A tyrosine on one of the target's helices marks this site, with residues from separate binder helices gathered around it. Beside it lies a largely nonpolar surface formed by helices and strands. The target is a peptidase C39-like domain-containing protein from Ktedonobacterales, possibly a single domain of it, and the binder is a helical minibinder of 74 residues. All structures and binding effects described here are computed, not measured.

Target sequence: MHNKQGELVNFGWIYQPLVDVGQSYGIKGHVYKTLSIEDICSLLLTGALVIASVSDEIGERNGTPITHKGGHVVLVHGFEWSHQECQTLLIHNSSGRFPELQENAVIPYDRFAAAFAGRGFAFWSVGKNDRSG

Starting binder, the first running best: MDLDAAEDELVRRVRESARAYGANISDDPEMVRLVDFYYALVYVNAQGAGENASEETGRIQVELLRRAMRRLVN

Backbone model:
Amino acid sequence: MHNKQGELVNFGWIYQPLVDVGQSYGIKGHVYKTLSIEDICSLLLTGALVIASVSDEIGERNGTPITHKGGHVVLVHGFEWSHQECQTLLIHNSSGRFPELQENAVIPYDRFAAAFAGRGFAFWSVGKNDRSG
Amino acid sequence: MDLDAAEDELVRRVRESARAYGANISDDPEMVRLVDFYYALVYVNAQGAGENASEETGRIQVELLRRAMRRLVN
Repeated sequence: MHNKQGELVNFGWIYQPLVDVGQSYGIKGHVYKTLSIEDICSLLLTGALVIASVSDEIGERNGTPITHKGGHVVLVHGFEWSHQECQTLLIHNSSGRFPELQENAVIPYDRFAAAFAGRGFAFWSVGKNDRSG
Repeated sequence: MDLDAAEDELVRRVRESARAYGANISDDPEMVRLVDFYYALVYVNAQGAGENASEETGRIQVELLRRAMRRLVN
């Protein structure tokens, strides 16, 4: 899949049609072409879950070099905050090399930042509006 | 591809992953649905070879996700 700028092909293809499926189940999604880690934390505080584009290398042990950004997605569901700065992110990563890197993996800020492509999208459970259902 | 077999496997993997995870996050049905959707999306994406998937493969992945979500929610 190719975009008109040659940059968004995989992000748009992977997520937009899948986001459309979620709508039928009361799942609102929003694609962020530009997303900071601070934005992720703010979104989480609104009750969203955030899917972030990161290097699959983030699934290796901490200390393993990160050599590129993006190409894989993880679920960011939490963070630890100290001194007005994000210190760690909590992720689910089905491709983690070990169980502790798969469920509730604790990723240091600098490692996440090195792997993070600065894009992703958030999902909310939309309140059940009066839609006769 | 055999969509029925792929659907069965996808539902199985999502339930397996969500059981280990969803109970620790929330028993709110809406949050459970978001987590189910995330795992279904990730497993479908992994099958599609990501950036190299053809447009036809992408349509099959969307249909597979729709089938799996119908079963996971209902």

## Trial 1: E30D, Y38F, L65I

Binder E30 hydrogen-bonds to target S125, and binder L65 touches target L18 and V21. Binder Y38 lies against target I51, V74 and L75 and hydrogen-bonds to the backbone of L75 and H92. Against the target, the three replacements make for an essentially unchanged binder in the prediction. D30 only grazes the target, I65 keeps just L18, and F38 packs without hydrogen bonds. Those bonds appear dispensable, although new contacts from binder Y39 and N45 may compensate.

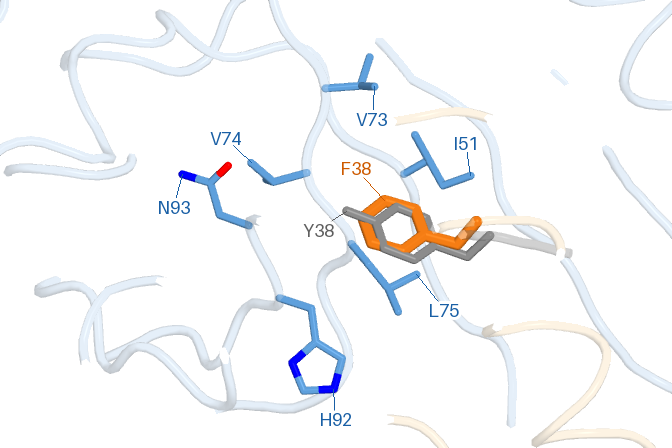
Y38F beside target I51, V74, L75 and H92, with the old side chain gray, the new one orange and target residues blue. Here and below, any dashes link polar atoms that lie close in one sampled model; the text follows the consensus of the predictions, so the two can differ.

## Trial 2: I25V, R33M, V62Q

Binder I25 touches target H77, and binder V62 touches target P17. Binder R33 rests on target Y25 and I27 and hydrogen-bonds to the Y25 backbone. Predicted status of the set: affinity retained from the running best. V25 loses its contact and M33 keeps only I27, while Q62 hydrogen-bonds to the P17 backbone and reaches target V21. Gains and losses may cancel.

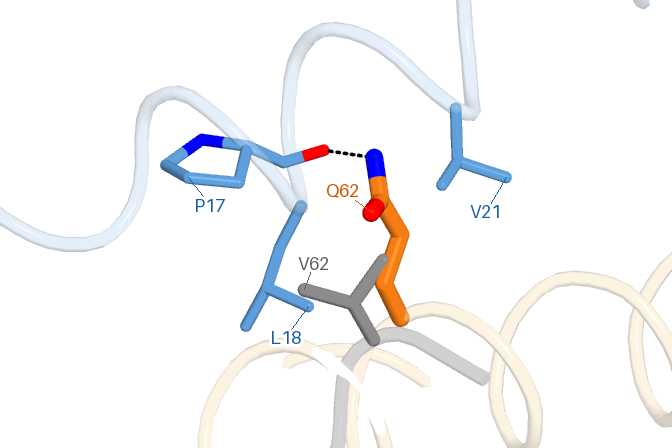
V62Q near target P17, L18 and V21.

## Trial 3: N52F

Binder N52 sits in a loop with no steady target contact. The N52F substitution is predicted to be neutral with respect to affinity. The ring merely brushes target N10, probably burying too little surface to matter.

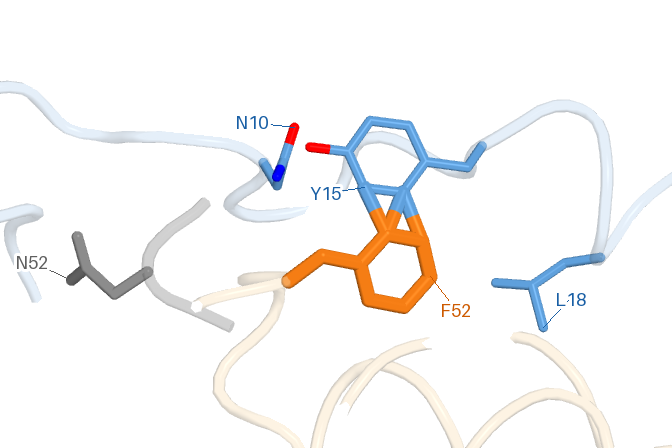
N52F near target N10, Y15 and L18, with the old binder laid onto the new pose.

## Trial 4: Y21F, Y38F, Y43L, Q61Y

Binder Y21 touches target H92, binder Y43 touches target S94, Y38 bonds to the target backbone, and Q61 has no steady partner. These replacements, when compared with the running best, produce equivalent predicted binding. F21 adds target Q102 and E103, F38 meets target I51, L75 and F123, and L43 and Y61 make no lasting contact. Again the hydroxyl of binder Y38 looks unnecessary.

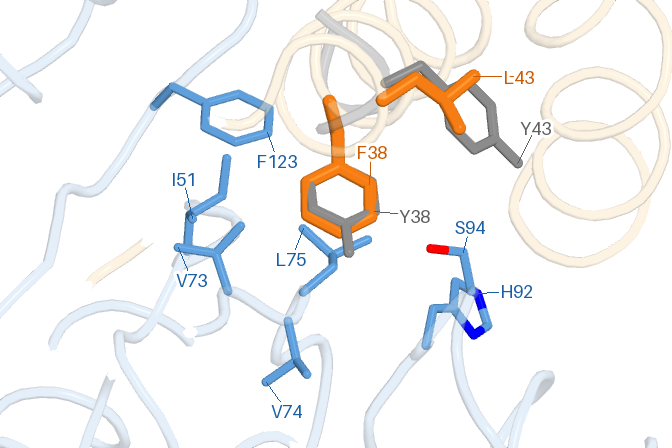
Y38F and Y43L with target I51, L75, H92, S94 and F123.

## Trial 5: Y21R, R33K, L34A, Y43R

Binder L34 nestles among target I27, L49, F123 and W124, while binder Y21, R33 and Y43 meet target H92, Y25 and S94, respectively. With these replacements in place, the target is predicted to be engaged worse than by the running best. No reliable bound structure emerges. Alanine could leave a hydrophobic cavity at position 34, but the new arginines and lysine may also contribute.

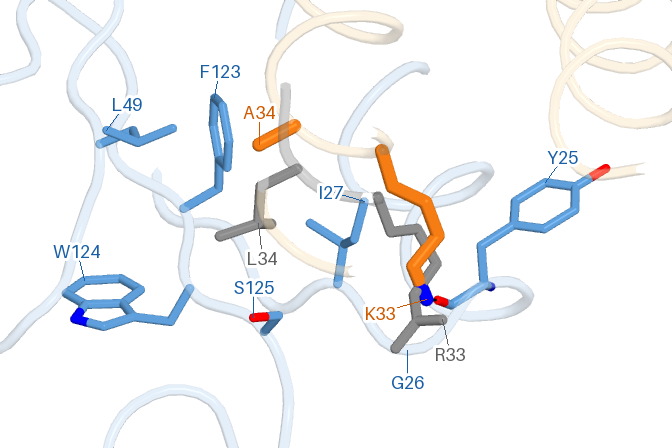
L34A and R33K near target Y25, I27, L49 and F123.

## Trial 6: L34F, S54R, M69W

Binder L34 occupies its nonpolar niche, loop residue S54 has no steady contact, and M69 leans on target Y25. Against the target, this combination makes for a worse binder in the model. Its placement is uncertain, so no contacts can be assigned. Either large, rigid ring might crowd a space that suits an aliphatic side chain.

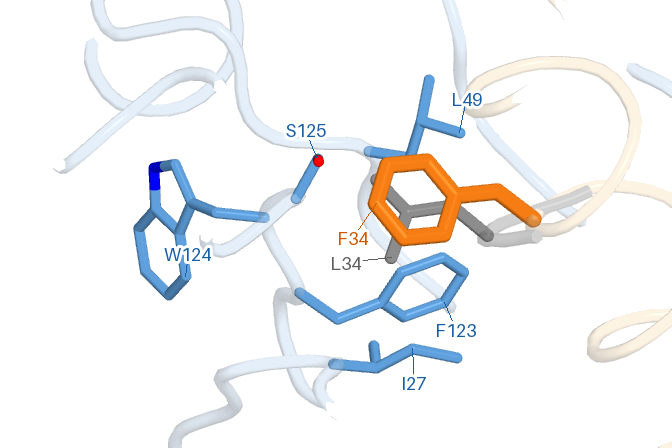
L34F among target I27, L49, F123 and W124.

## Trial 7: Y21A, Y38H, R66E

Binder Y21 touches target H92, Y38 lies over target I51, V74 and L75, and R66 skims target V21 and Y25. Predicted status: affinity retained from the running best. The binder shifts. A21 still reaches H92, H38 touches I51 and L75, and E66 meets V21 and forms a backbone hydrogen bond with Y25. Neither binder tyrosine seems essential.

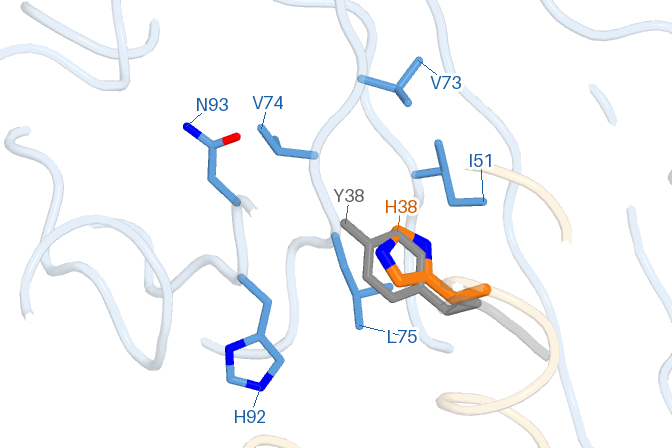
Y38H beside target I51, L75 and H92.

## Trial 8: R33M

Alone this time, the replacement removes the binder arginine that packs against target Y25 and I27 and bonds to the Y25 backbone. The substitution is neutral with respect to computed affinity. M33 keeps only I27. Elsewhere, binder R66 gains target V21 and binder Y43 leaves target S94. The arginine's charge and hydrogen bond seem to add little overall.

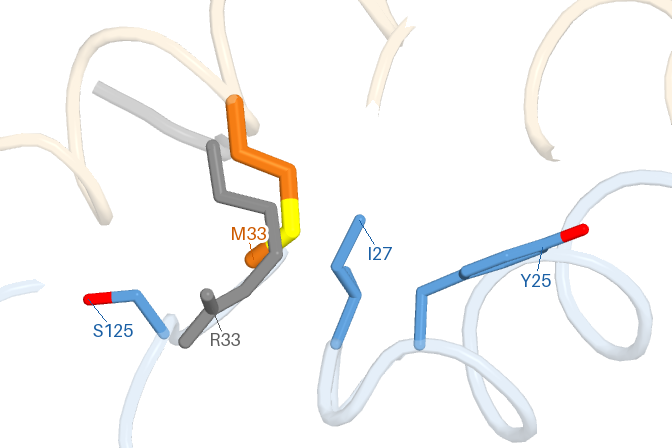
R33M beside target Y25 and I27.

## Trial 9: E30I

Binder E30 both touches and hydrogen-bonds to target S125. E30I, compared with the running best, produces equivalent modelled binding. Isoleucine keeps the touch without the bond, which may be worth little because water can satisfy the same groups.

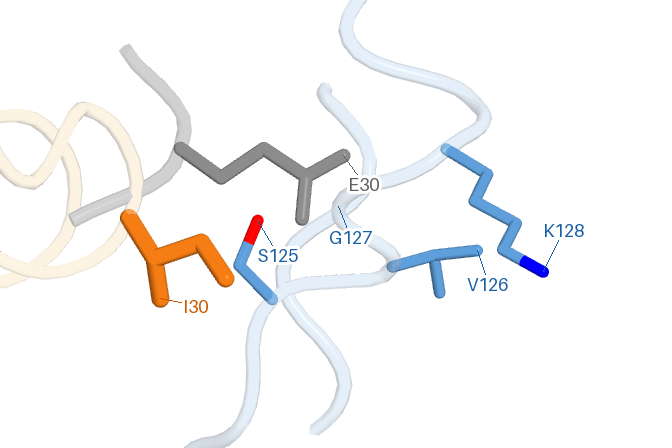
E30I near target S125 and K128.

## Trial 10: F37T, S54F, V62W, V73M

Binder F37 covers target G22, I27 and F123. Binder V62 and V73 touch target P17 and Y25, respectively, and S54 is free. With these replacements, the target is expected to be engaged worse than by the running best. The binding arrangement is unresolved. Threonine probably cannot cover the surface that the ring did, though the enlarged residues could also interfere.

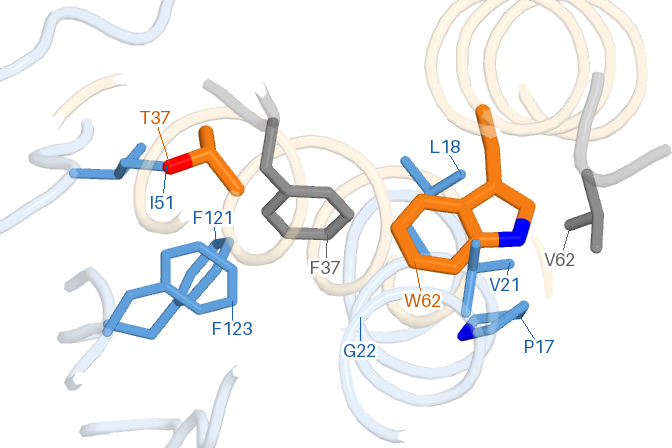
F37T and V62W near target P17, G22 and F123, with the variant laid onto the earlier design's pose.

## Trial 11: Y21Q, V35Y, M69F

Binder Y21 touches target H92, V35 grazes target L49, and M69 rests on target Y25. These replacements make for a worse predicted binder, with no dependable docking position. Since alanine is tolerated at binder position 21, suspicion falls more on the added bulk at 35 or 69.

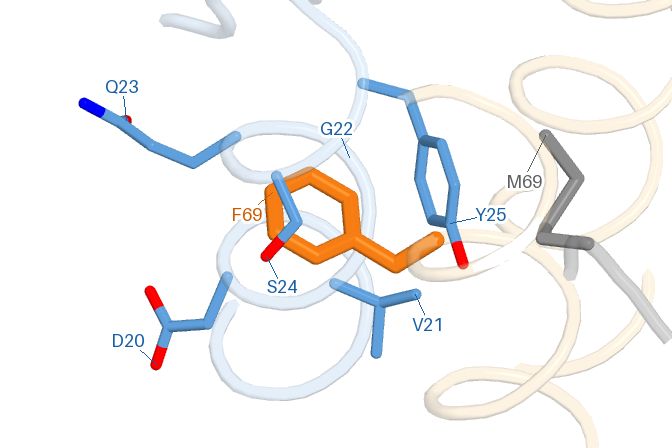
M69F near target V21 and Y25, with the variant laid onto the earlier design's pose.

## Trial 12: L34D, Y43T, E51S, V62M

Binder L34 sits in its hydrophobic niche, Y43 touches target S94, E51 brushes target N10 and G71, and V62 touches target P17. Predicted status: affinity diminished versus the running best. The model cannot place this binder with confidence. Burying aspartate among nonpolar residues is costly, making L34D a likely but unproven cause.

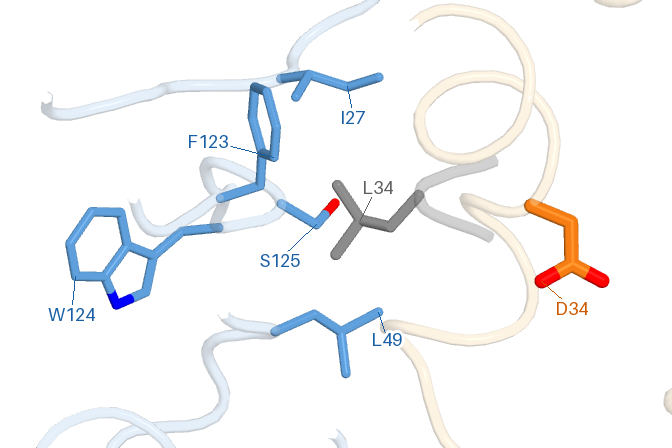
L34D among target I27, L49 and F123, with the variant laid onto the earlier design's pose.

## Trial 13: N45L

Binder N45, on the second helix, makes only glancing contact with target I14. The N45L substitution enhances predicted affinity for the target and is carried forward. Leucine settles against target Y15, L18 and V73, plausibly a better match for this greasy patch than a polar amide. The gain comes even though binder L34 loses target W124, binder L41 loses target Y15, and Y38 loses its bond to the target L75 backbone.

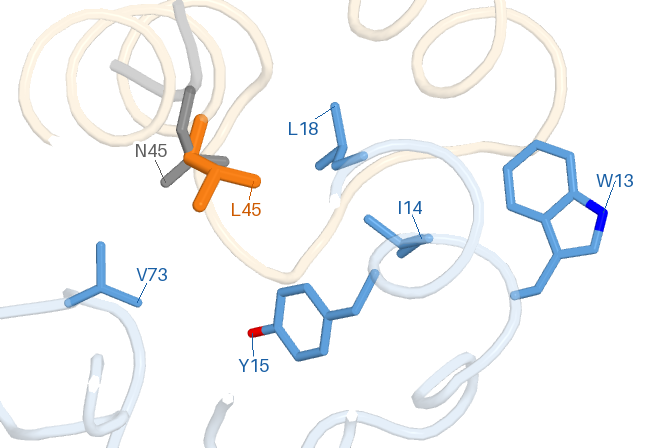
N45L beside target I14, Y15, L18 and V73.

## Trial 14: M31Y, Y39F, V42I, N52F

In the new running best, binder M31 has no steady contact, Y39 touches target S94, V42 touches target V73, and N52 grazes target H2. Together the replacements produce tighter predicted binding, and all four are kept. Y31 skims target L49 and S125, F39 meets target H92, I42 adds target V74, and F52 rests on target G71. Binder Y21 also gains a hydrogen bond to target H77, and L34 regains target W124. Broader packing may explain the gain, but no single replacement can be credited, and N52F alone is neutral in the starting design.

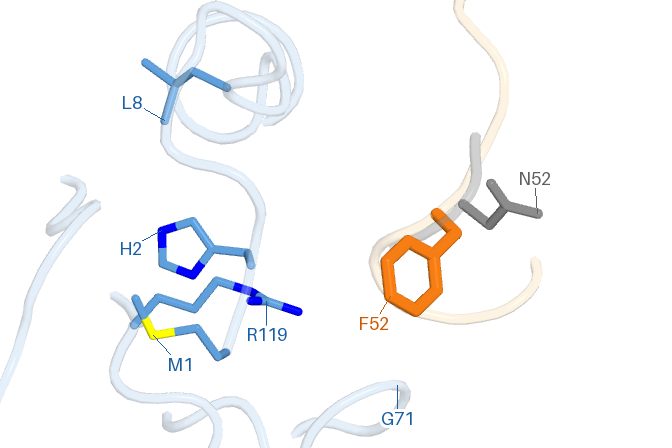
N52F near target H2, G71 and R119.

## Trial 15: L34V

Binder L34 again touches target I27, L49, F123 and W124. With L34V in place, the target is predicted to be engaged about as well as by the running best, which keeps its leucine. Valine holds I27 and L49 and reaches target S125, but loses the aromatic pair. The niche apparently accepts a somewhat smaller aliphatic residue.

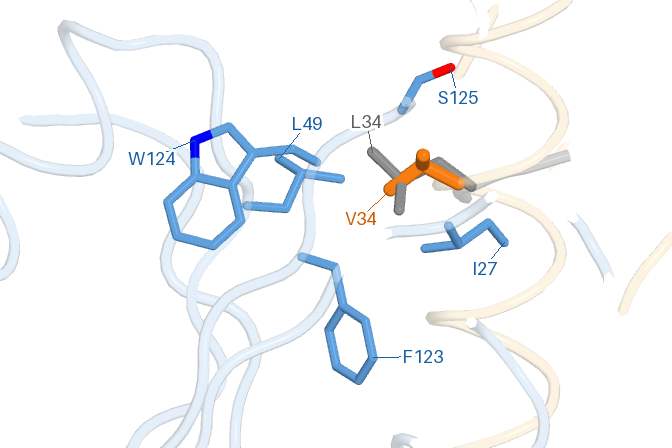
L34V among target I27, L49, F123 and S125.

## Trial 16: E30Y, V35Q, V62N, M69Y

Binder E30 makes a backbone hydrogen bond with target S125, V35 grazes target L49, V62 touches target P17 and L18, and M69 touches target Y25. This set makes for a far worse binder in the prediction, and no trustworthy complex results. Polar amides replacing valines could be responsible, as could the new tyrosines, particularly another ring at position 69.

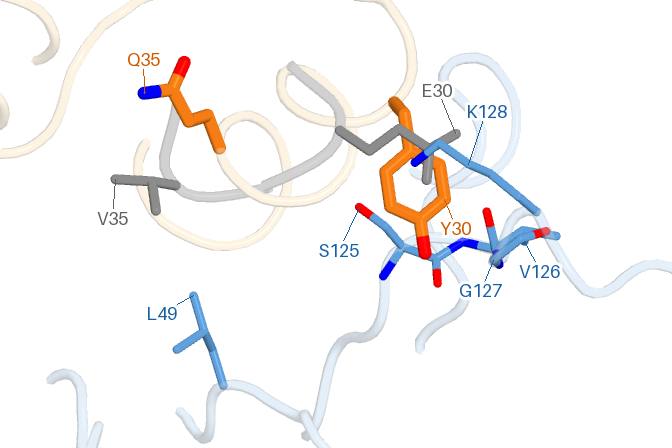
E30Y and V35Q near target L49 and S125, with the variant laid onto the earlier design's pose.

## Trial 17: Y21F, E30V, Y38V

Binder Y21 touches target L75 and H77 and hydrogen-bonds to the latter. E30 bonds to target S125, and Y38 touches target I51 and L75 and bonds to the L75 backbone. Predicted status: affinity greatly improved over the running best, so all three are kept.

F21 retains its packing, V30 only brushes S125, and V38 fits against target L49, I51 and F123. Binder F39 gains target L75 and F52 gains target Y15, while binder E51 loses a salt bridge to target R119. The ring-bearing F38 and H38 appear in neutral trials, so compact valine may let the helix seat more snugly. Its effect is not isolated, however, and the surrounding binder has changed.

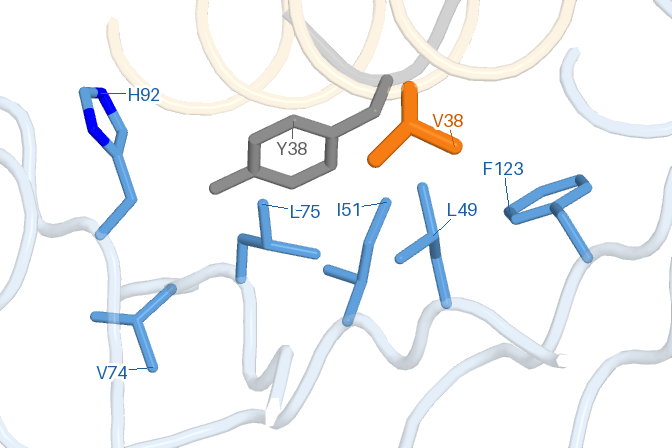
Y38V beside target L49, I51, L75 and F123.

## What the target wants

The best design comes from trial 17 and is predicted to bind far better than the start, with a confidently modelled interface. It carries Y21F, E30V, M31Y, Y38V, Y39F, V42I, N45L and N52F.

Final binder: MDLDAAEDELVRRVRESARAFGANISDDPVYVRLVDFVFALIYVLAQGAGEFASEETGRIQVELLRRAMRRLVN

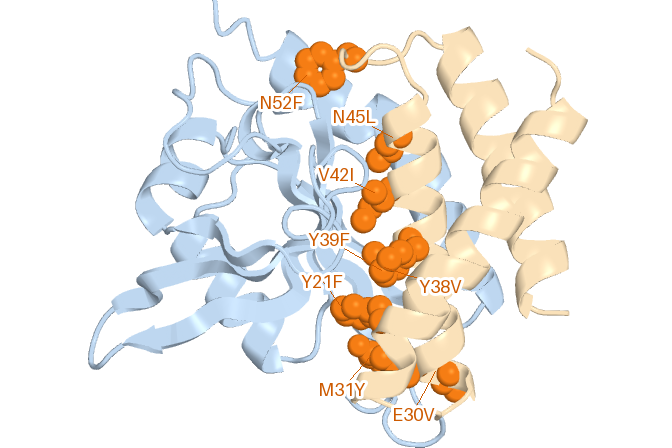
The final complex, with the target pale blue, the binder pale orange and side chains that differ from the start as orange spheres.

The predictions favor a continuous hydrophobic face on the binder's second helix. Leucine or valine at position 34 meets target I27 and L49, and F37 covers target G22 and F123. Aliphatic residues at 38, 41 and 42 gather around target I51. Leucine at 45, against target Y15 and V73, is the only replacement predicted to help on its own. Around this core, binder F21 and F39 cover target L75, and F52 meets target F11 and Y15. On the third helix, binder V62, L65, M69 and V73 follow the target helix from P17 to Y25.

Hydrogen bonds from binder positions 21, 30, 33 and 38 appear expendable. The predictions disfavor designs with alanine, aspartate or phenylalanine at 34, threonine at 37, tyrosine or glutamine at 35, or an aromatic ring at 69, although each appears only alongside other replacements. Overall, they favor nonpolar side chains sized to fit the target's surface, rather than simply larger ones.